Designing a minibinder against a bacterial DUF5615 domain-containing protein

The binder covers a surface made mostly of loops, with parts of nearby helices, on a bacterial DUF5615 domain-containing protein. It is a 76-residue minibinder that meets this surface chiefly through its second and third helices.

Target sequence: MRILIDESLPRYLKQVLAEHSAFTVQEMGWAGIRNSELLAKAESNFDVLLTADKNLRYQQNLSGLALAIIVFPSNRLSVVKTLAPQVKDALSVIRQGEIIEL

Starting binder sequence: SNVEKYLNLSEKEKDKLGQEARNTKKEFYRLFNKLGMKKEKQKFIDLVYFYEDQEPLIFEVISKFKSIRDFLKTLQ

Predicted structure:
């Protein structure tokens, strides 16, 4: 799968997801763009967005998007490291347009 | 020390600091975009990555962000 890692999450996730095509928002040159623009770019270029922005689903209408979203409970590296198995499991079952909260 | 201070915080307090740093980071990215400061944006990205691997240094990160913010205000 093609995976976009939001600017709020640690780059460490690229390492965890090495079996996928994972890119950070920063390396795409998209750091600092608005959420609506990020979602549009992500839907056009990626299958899954990983984010720690718990408010994203309330700020944007996500019901019409093919993009799948995985929401982390924290952006801290120590917490993200503990969730490596859970994010891999979520990726194995996540479907188009689905939102999984870890 | 600041490291010891951080390590003694509750998980909720640690998460709050992480969210504060995230919000400050987004503010800087948007400002760099607005001002067309591409080289400075990349240097900031590299700085953030360096400190990201050293979570107990969050107070140093916040102090660094304040210093950068003060400098950027002189450019507006």
């Amino acid at each position: 799968m093609r995976i976009l890692i939001d600017e709020s999450l640690p780059r460490y996730l690229k390492q965890v997801l090495a079996e996928h095509s994972a890119f950070t928002v920063q390396e795409m040159g998209w750091a600092g763009i608005r959420n609506s623009e990020l979602l549009a770019k992500a839907e056009s270029n990626f299958d899954v967005l990983l984010t720690a922005d718990k408010n994203l689903r309330y700020q944007q209408n996500l019901s019409g998007l093919a993009l799948a979203i995985i929401v982390f409970p924290s952006n801290r590296l120590s917490v993200v490291k503990t969730l490596a198995p859970q994010v891999k499991d979520a990726l194995s079952v996540i479907r188009q347009g689905e939102i999984i909260e870890l | 020390s600041n490291v010891e201070k951080y390590l003694n915080l509750s998980e909720k307090e640690k998460d709050k600091l992480g969210q504060e740093a995230r919000n400050t980071k987004k503010e800087f990215y948007r400002l760099f975009n607005k001002l067309g400061m591409k080289k400075e944006k990349q240097k900031f990205i590299d700085l953030v990555y360096f400190y990201e691997d050293q979570e107990p240094l969050i107070f140093e990160v916040i102090s660094k962000f304040k210093s950068i913010r003060d400098f950027l205000k002189t450019l507006q």

All structures and binding effects described here are computed, not measured. Each variant is made from the best design so far and compared with it. Target residues are always identified as the target's, and all other residues belong to the binder.

1. Could K26->R cost the binder some of its grip on the target? Result: No, the predicted grip tightens. K26, in helix 2, only grazes target E7 and N35, whereas arginine hydrogen-bonds to target N35. R22 also gains a salt bridge with target D53. Arginine's longer reach and extra hydrogen-bond donors probably suit this polar patch. The edit is carried forward.

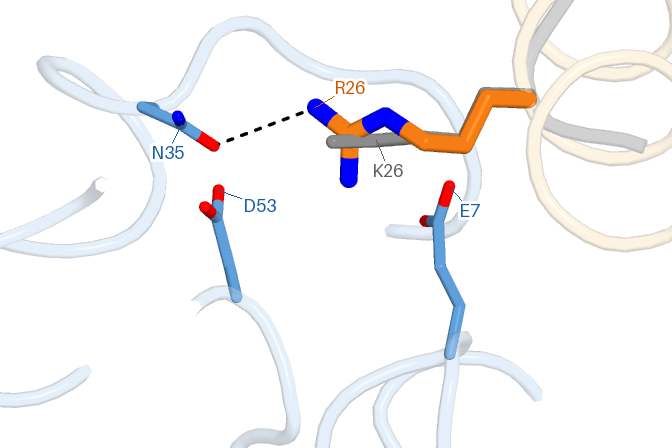
K26->R near target E7, N35 and D53, with the old side chain gray, the new one orange and target residues blue. Here and below, any dashes link polar atoms that lie close in one sampled model; the text goes by what most predictions agree on, which may be fewer bonds.

2. Is the G18->H variant predicted to bind the target more strongly? Result: No, it is predicted to bind much more weakly. G18, in helix 2, makes a backbone hydrogen bond to target N75. Histidine rests against target R76 instead, while E55 loses its packing and salt bridge with that arginine and its bond to the backbone of target S78. Glycine may allow a close approach that a ring obstructs. G18 stays.

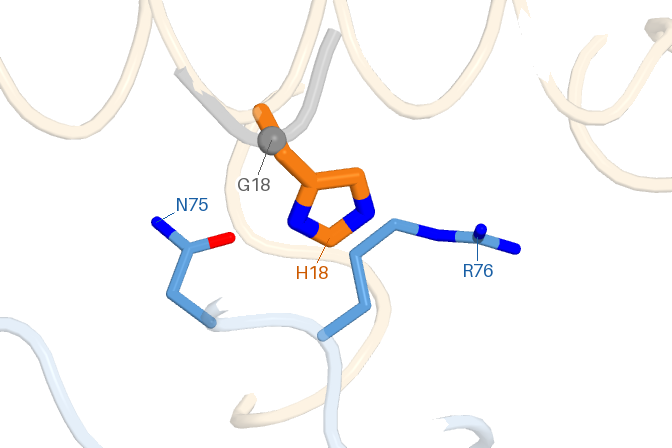
G18->H beside target N75 and R76.

3. Would swapping the best design so far for the F59->E variant improve binding? Result: No, it is a predicted setback. F59, in helix 4, lies against target R76, but glutamate finds no lasting contact. An aromatic face seems to serve the arginine better from here than an opposite charge does. The edit is dropped.

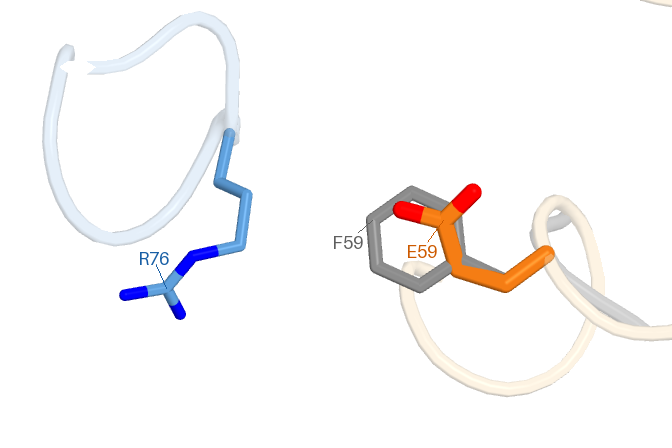
F59->E with target R76.

4. What is the binding consequence of Y29->K? Result: Greatly reduced binding is predicted. Y29, in helix 2, sits against target E7 and A31. The lysine variant cannot be placed reliably on the target, so its contacts are unknown. A slender, charged chain may be a poor substitute for the broad packing surface of the ring. Y29 stays.

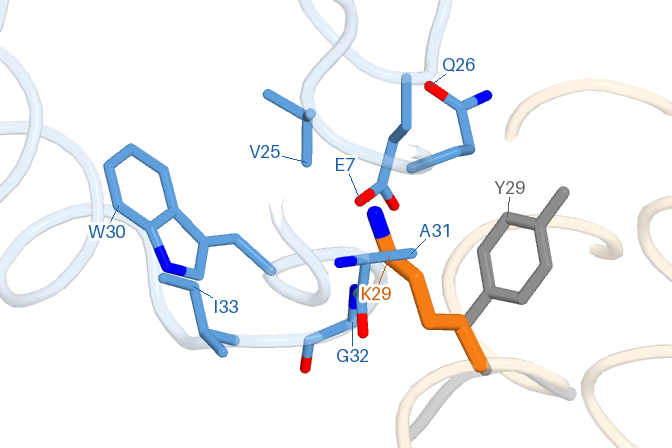
Y29->K laid onto the earlier design's pose, among target residues including E7, Q26 and A31.

5. Which label fits R22->Q: beneficial, detrimental or neutral? Result: Beneficial, by prediction. R22, in helix 2, touches target S8 and forms a salt bridge with target D53. Glutamine keeps the first contact and gives up the second, while R26 gains a hydrogen bond to the backbone of target I33. A smaller, neutral neighbour may let R26 settle more favorably. The edit is carried forward alongside K26->R.

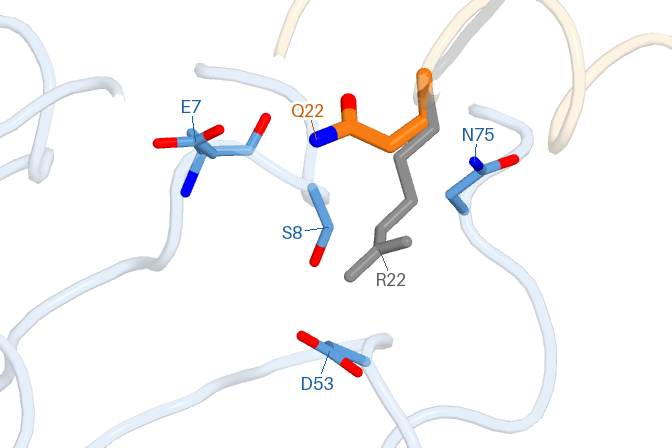
R22->Q near target E7, S8, D53 and N75.

6. Could G18->V + R26->W cost the binder some of its grip? Result: Yes, the modelled grip loosens sharply. Valine trades the backbone bond to target N75 for contact with target R76. Tryptophan lies against target G32, giving up R26's salt bridge with target E7 and its bond to the backbone of target I33. D15 also loses its bond to target S74, and F59 its contact with target R76. Both edits replace polar links with bulk, so either could be responsible. Neither is kept.

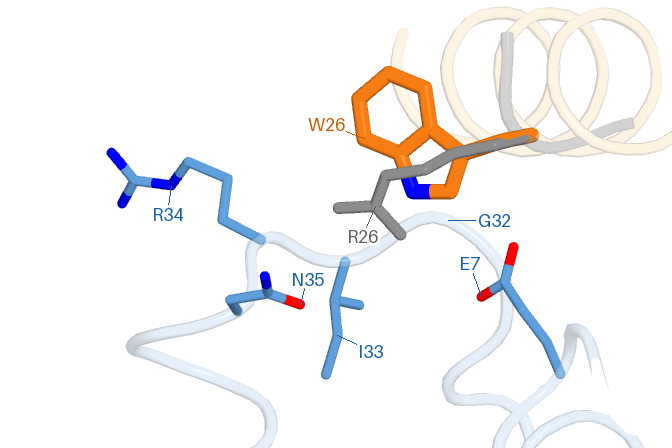
The R26->W edit of this pair, near target E7, G32, I33 and N35.

7. Is the K41->Y variant predicted to bind more strongly? Result: No, its computed binding is far weaker. K41, in helix 3, touches target A31 and hydrogen-bonds to its backbone. Tyrosine meets target G29 instead. Q22 gains contact with target E7, and Y29 replaces Y49 against target Q26. The new packing apparently cannot make up for a flexible donor that reaches the loop's backbone. K41 stays.

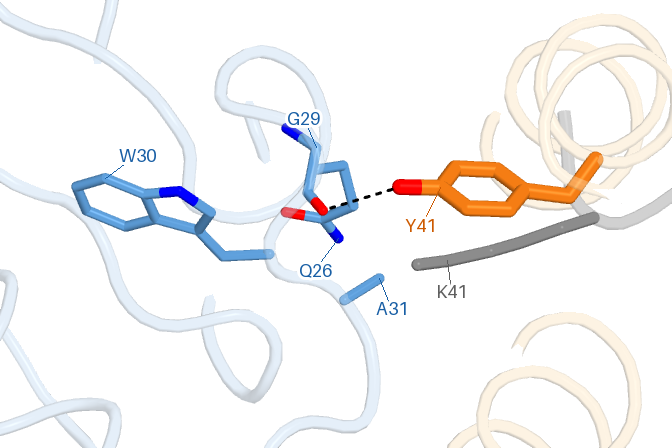
K41->Y near target Q26, G29, W30 and A31.

8. Would adopting the R30->T variant improve binding? Result: No, it is predicted to be a lateral change. R30, in helix 2, leans on target G32, and threonine hydrogen-bonds to the backbone of that same residue. One modest contact seems to stand in for another. The best design so far keeps R30.

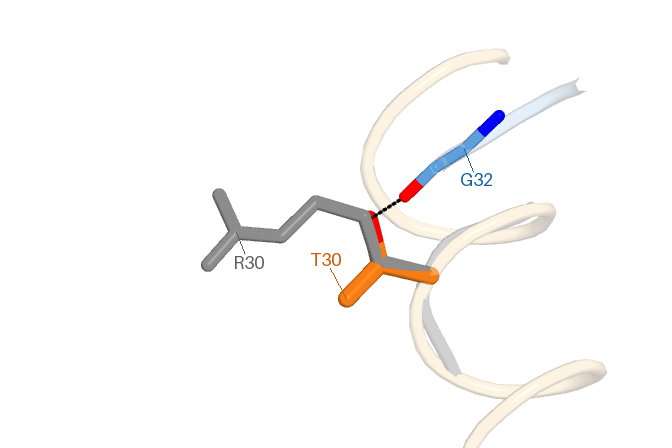
R30->T beside target G32.

9. What does D15->A do to binding? Result: Predicted binding is reduced. D15, in helix 2, hydrogen-bonds to target S74 and forms a salt bridge with target R76. Alanine can do neither and only brushes the arginine. E55 gains a bond to the backbone of target L77, apparently too little to replace the carboxylate. The edit is dropped.

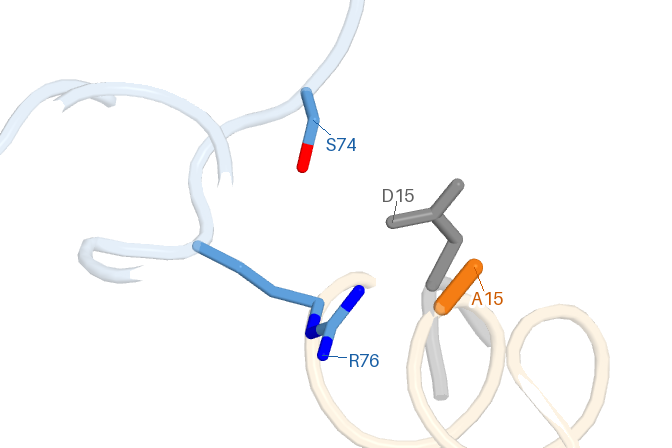
D15->A with target S74 and R76.

10. Is G18->I + F59->L beneficial, detrimental or neutral? Result: Detrimental, by prediction. Isoleucine presses against target R76 in place of glycine's backbone bond to target N75, and leucine fails to keep F59's contact with that arginine. Y49 gains a hydrogen bond to target Q26, while E55 loses one to target S78 and gains one to the backbone of target L77. Both positions were sensitive in earlier variants, so both edits may contribute. Neither is kept.

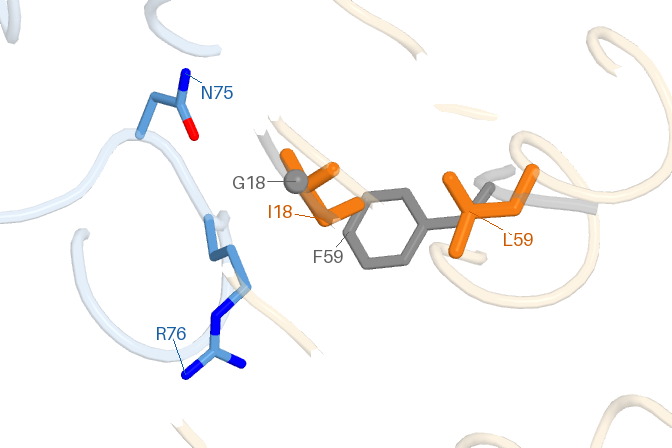
G18->I + F59->L with target N75 and R76.

11. Could N23->K + F28->S cost the binder some of its grip? Result: No, the computed grip tightens. Neither helix 2 position holds a consistent contact with the target, before or after. Elsewhere, Q22 gains packing against target E7 and K25 bonds to that residue's backbone, while E52 loses a bond to the backbone of target Y12 and F59 leaves target R76. These contacts do not clearly explain the gain, and neither edit can be credited alone. Both are carried forward.

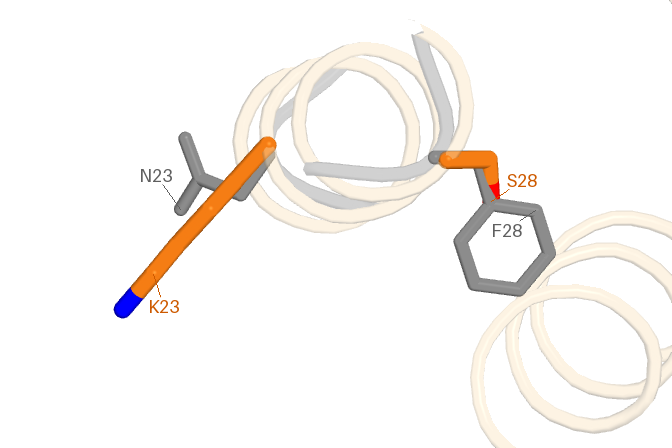
N23->K + F28->S, with no target residue near enough to be drawn.

12. Is the E52->D variant predicted to bind more strongly? Result: No, it is expected to bind much more weakly. At this helix 3 position, both acids touch target P10 and hydrogen-bond to the backbone of target R11, but K25 loses its bond to the backbone of target E7. The shorter side chain may pull the binder out of position, though the contacts hardly explain so large an effect. E52 stays.

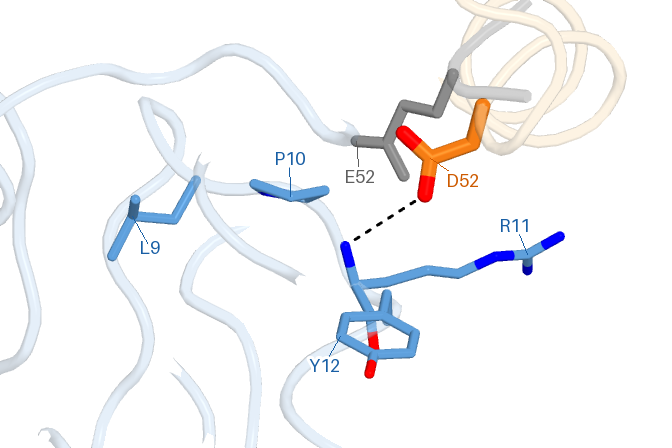
E52->D beside target L9, P10, R11 and Y12.

13. Would switching to the K14->D + N33->S variant improve binding? Result: No, it is a large predicted setback. In helix 2, aspartate replaces K14's like-charge encounter with target R76 by a salt bridge. However, E11 and D15 lose their own bridges to that arginine, and D15 its bond to target S74. Serine only skims target A31, whose backbone N33 had bonded. New contacts from Y49, E52 and P56 to target Q26, Y12 and R76, respectively, do not appear to compensate. Competition among the acids or serine's short reach could be the cause. Neither edit is kept.

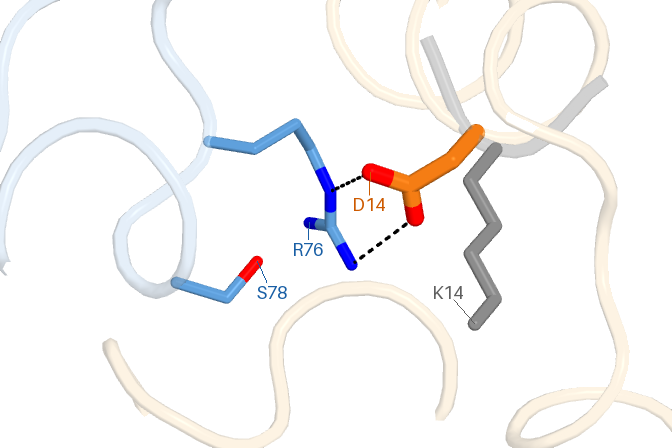
The K14->D edit of this pair, with target R76 and S78.

14. What is the binding consequence of E11->W + K14->W? Result: Modelled binding is greatly reduced. E11, in helix 2, forms a salt bridge with target R76, and K14 lies against the same arginine. No trustworthy arrangement of the complex emerges with the two tryptophans. Lost charge pairing and added bulk are both plausible reasons, and the edits cannot be separated. Both are dropped.

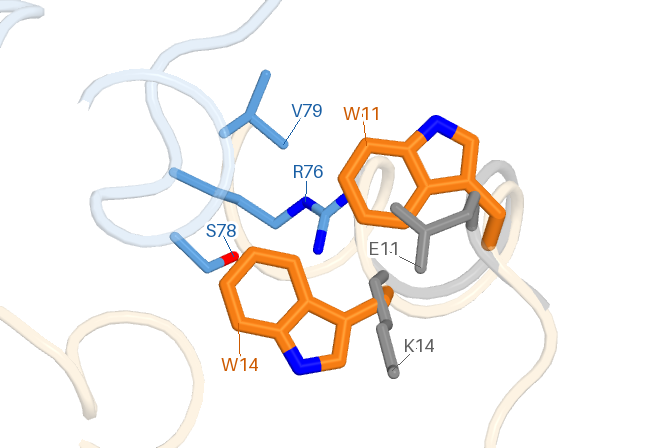
E11->W + K14->W laid onto the earlier design's pose, near target R76, S78 and V79.

15. Which label fits N33->H: beneficial, detrimental or neutral? Result: Strongly detrimental, by prediction. N33 hydrogen-bonds to the backbone of target A31, whereas histidine rests on target G32 and I33. Q22 also loses its hydrogen bond and packing with target E7. Since serine missed the backbone bond too, asparagine's length and geometry probably matter. N33 stays.

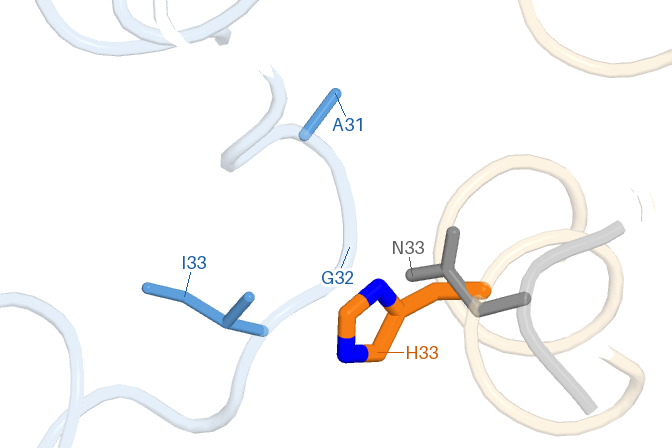
N33->H beside target A31, G32 and I33.

16. Could Q22->M cost the binder some of its grip? Result: Yes, the predicted grip loosens. Q22 touches target E7 and S8 and hydrogen-bonds to the former, while methionine keeps only the contact with target S8. R26 and E55 lose their bonds to the backbones of target I33 and S78, respectively. The two side chains are similar in size, which suggests that the amide is what counts. Q22 stays.

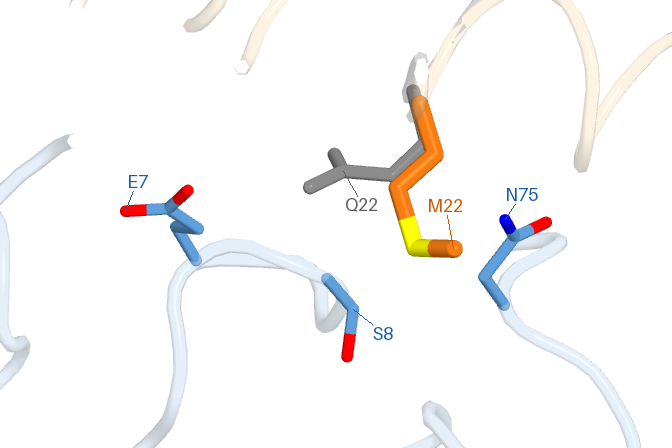
Q22->M near target E7, S8 and N75.

17. Is the E55->M variant predicted to bind more strongly? Result: No, far weaker binding is predicted. From a binder loop, E55 lies against target R76, pairs with its charge and hydrogen-bonds to both the side chain and backbone of target S78. Methionine makes no stable contact, presumably because this network needs a charged hydrogen-bond acceptor. E55 stays.

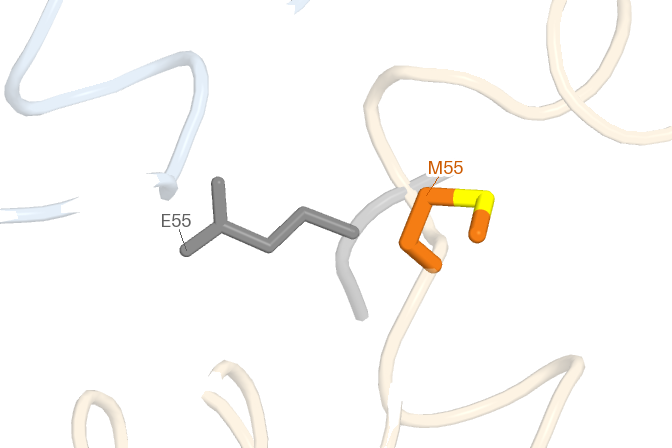
E55->M, with the earlier binder laid onto the new pose.

18. Would replacing the best design so far with the Q22->V + E55->I variant improve binding? Result: No, it is a major predicted setback. Valine touches target S8 and N75 but loses target E7, and isoleucine keeps only the packing against target R76. R26 gains salt bridges with target D6 and D53 and packing against target E7, but loses its bond to the backbone of target I33. The lost polar contacts probably outweigh these gains, though each edit's share is unknown. Neither is kept.

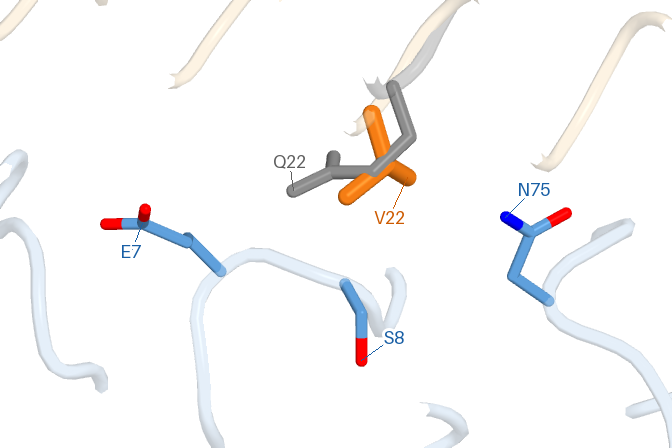
The Q22->V edit of this pair, near target E7, S8 and N75.

The best design overall is variant 11, which carries R22->Q + N23->K + K26->R + F28->S. It is predicted to bind far better than the starting design, and its interface is modelled with confidence.

Final binder sequence: SNVEKYLNLSEKEKDKLGQEAQKTKRESYRLFNKLGMKKEKQKFIDLVYFYEDQEPLIFEVISKFKSIRDFLKTLQ

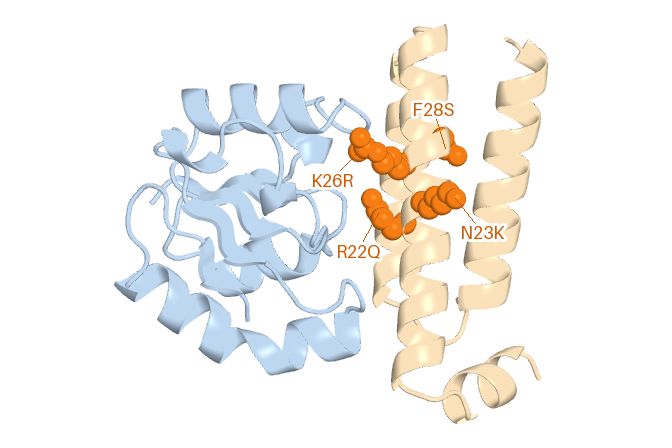
The final complex, with the target pale blue, the binder pale orange and the side chains that differ from the start as orange spheres.

The predictions favor a binder that meets this target's charges and exposed loop backbone with well-placed polar groups. Around target S74 to S78, they favor acids at binder positions 11, 15 and 55, all paired with target R76. Single edits support the roles of D15 and especially E55. Glycine is preferred at position 18, where every larger residue tried loses the backbone bond to target N75. Near target E7, the preferred set is glutamine at 22, arginine at 26 and the tyrosine ring at 29, with K25 bonding to the target's backbone.

Side-chain length and shape also appear to matter. N33 and K41 reach the backbone of target A31, and glutamate is strongly preferred to aspartate at 52, beside target P10 and R11. Position 30 accepts arginine or threonine, and lysine at 23 with serine at 28 helps as a pair without steady contact with the target.

The predictions argue against exchanging these hydrogen bonds and salt bridges for hydrophobic or aromatic bulk. They also caution against judging an edit by charge alone: an acid at 59 fares worse than phenylalanine, while giving up the salt bridge at 22 for glutamine improves the design.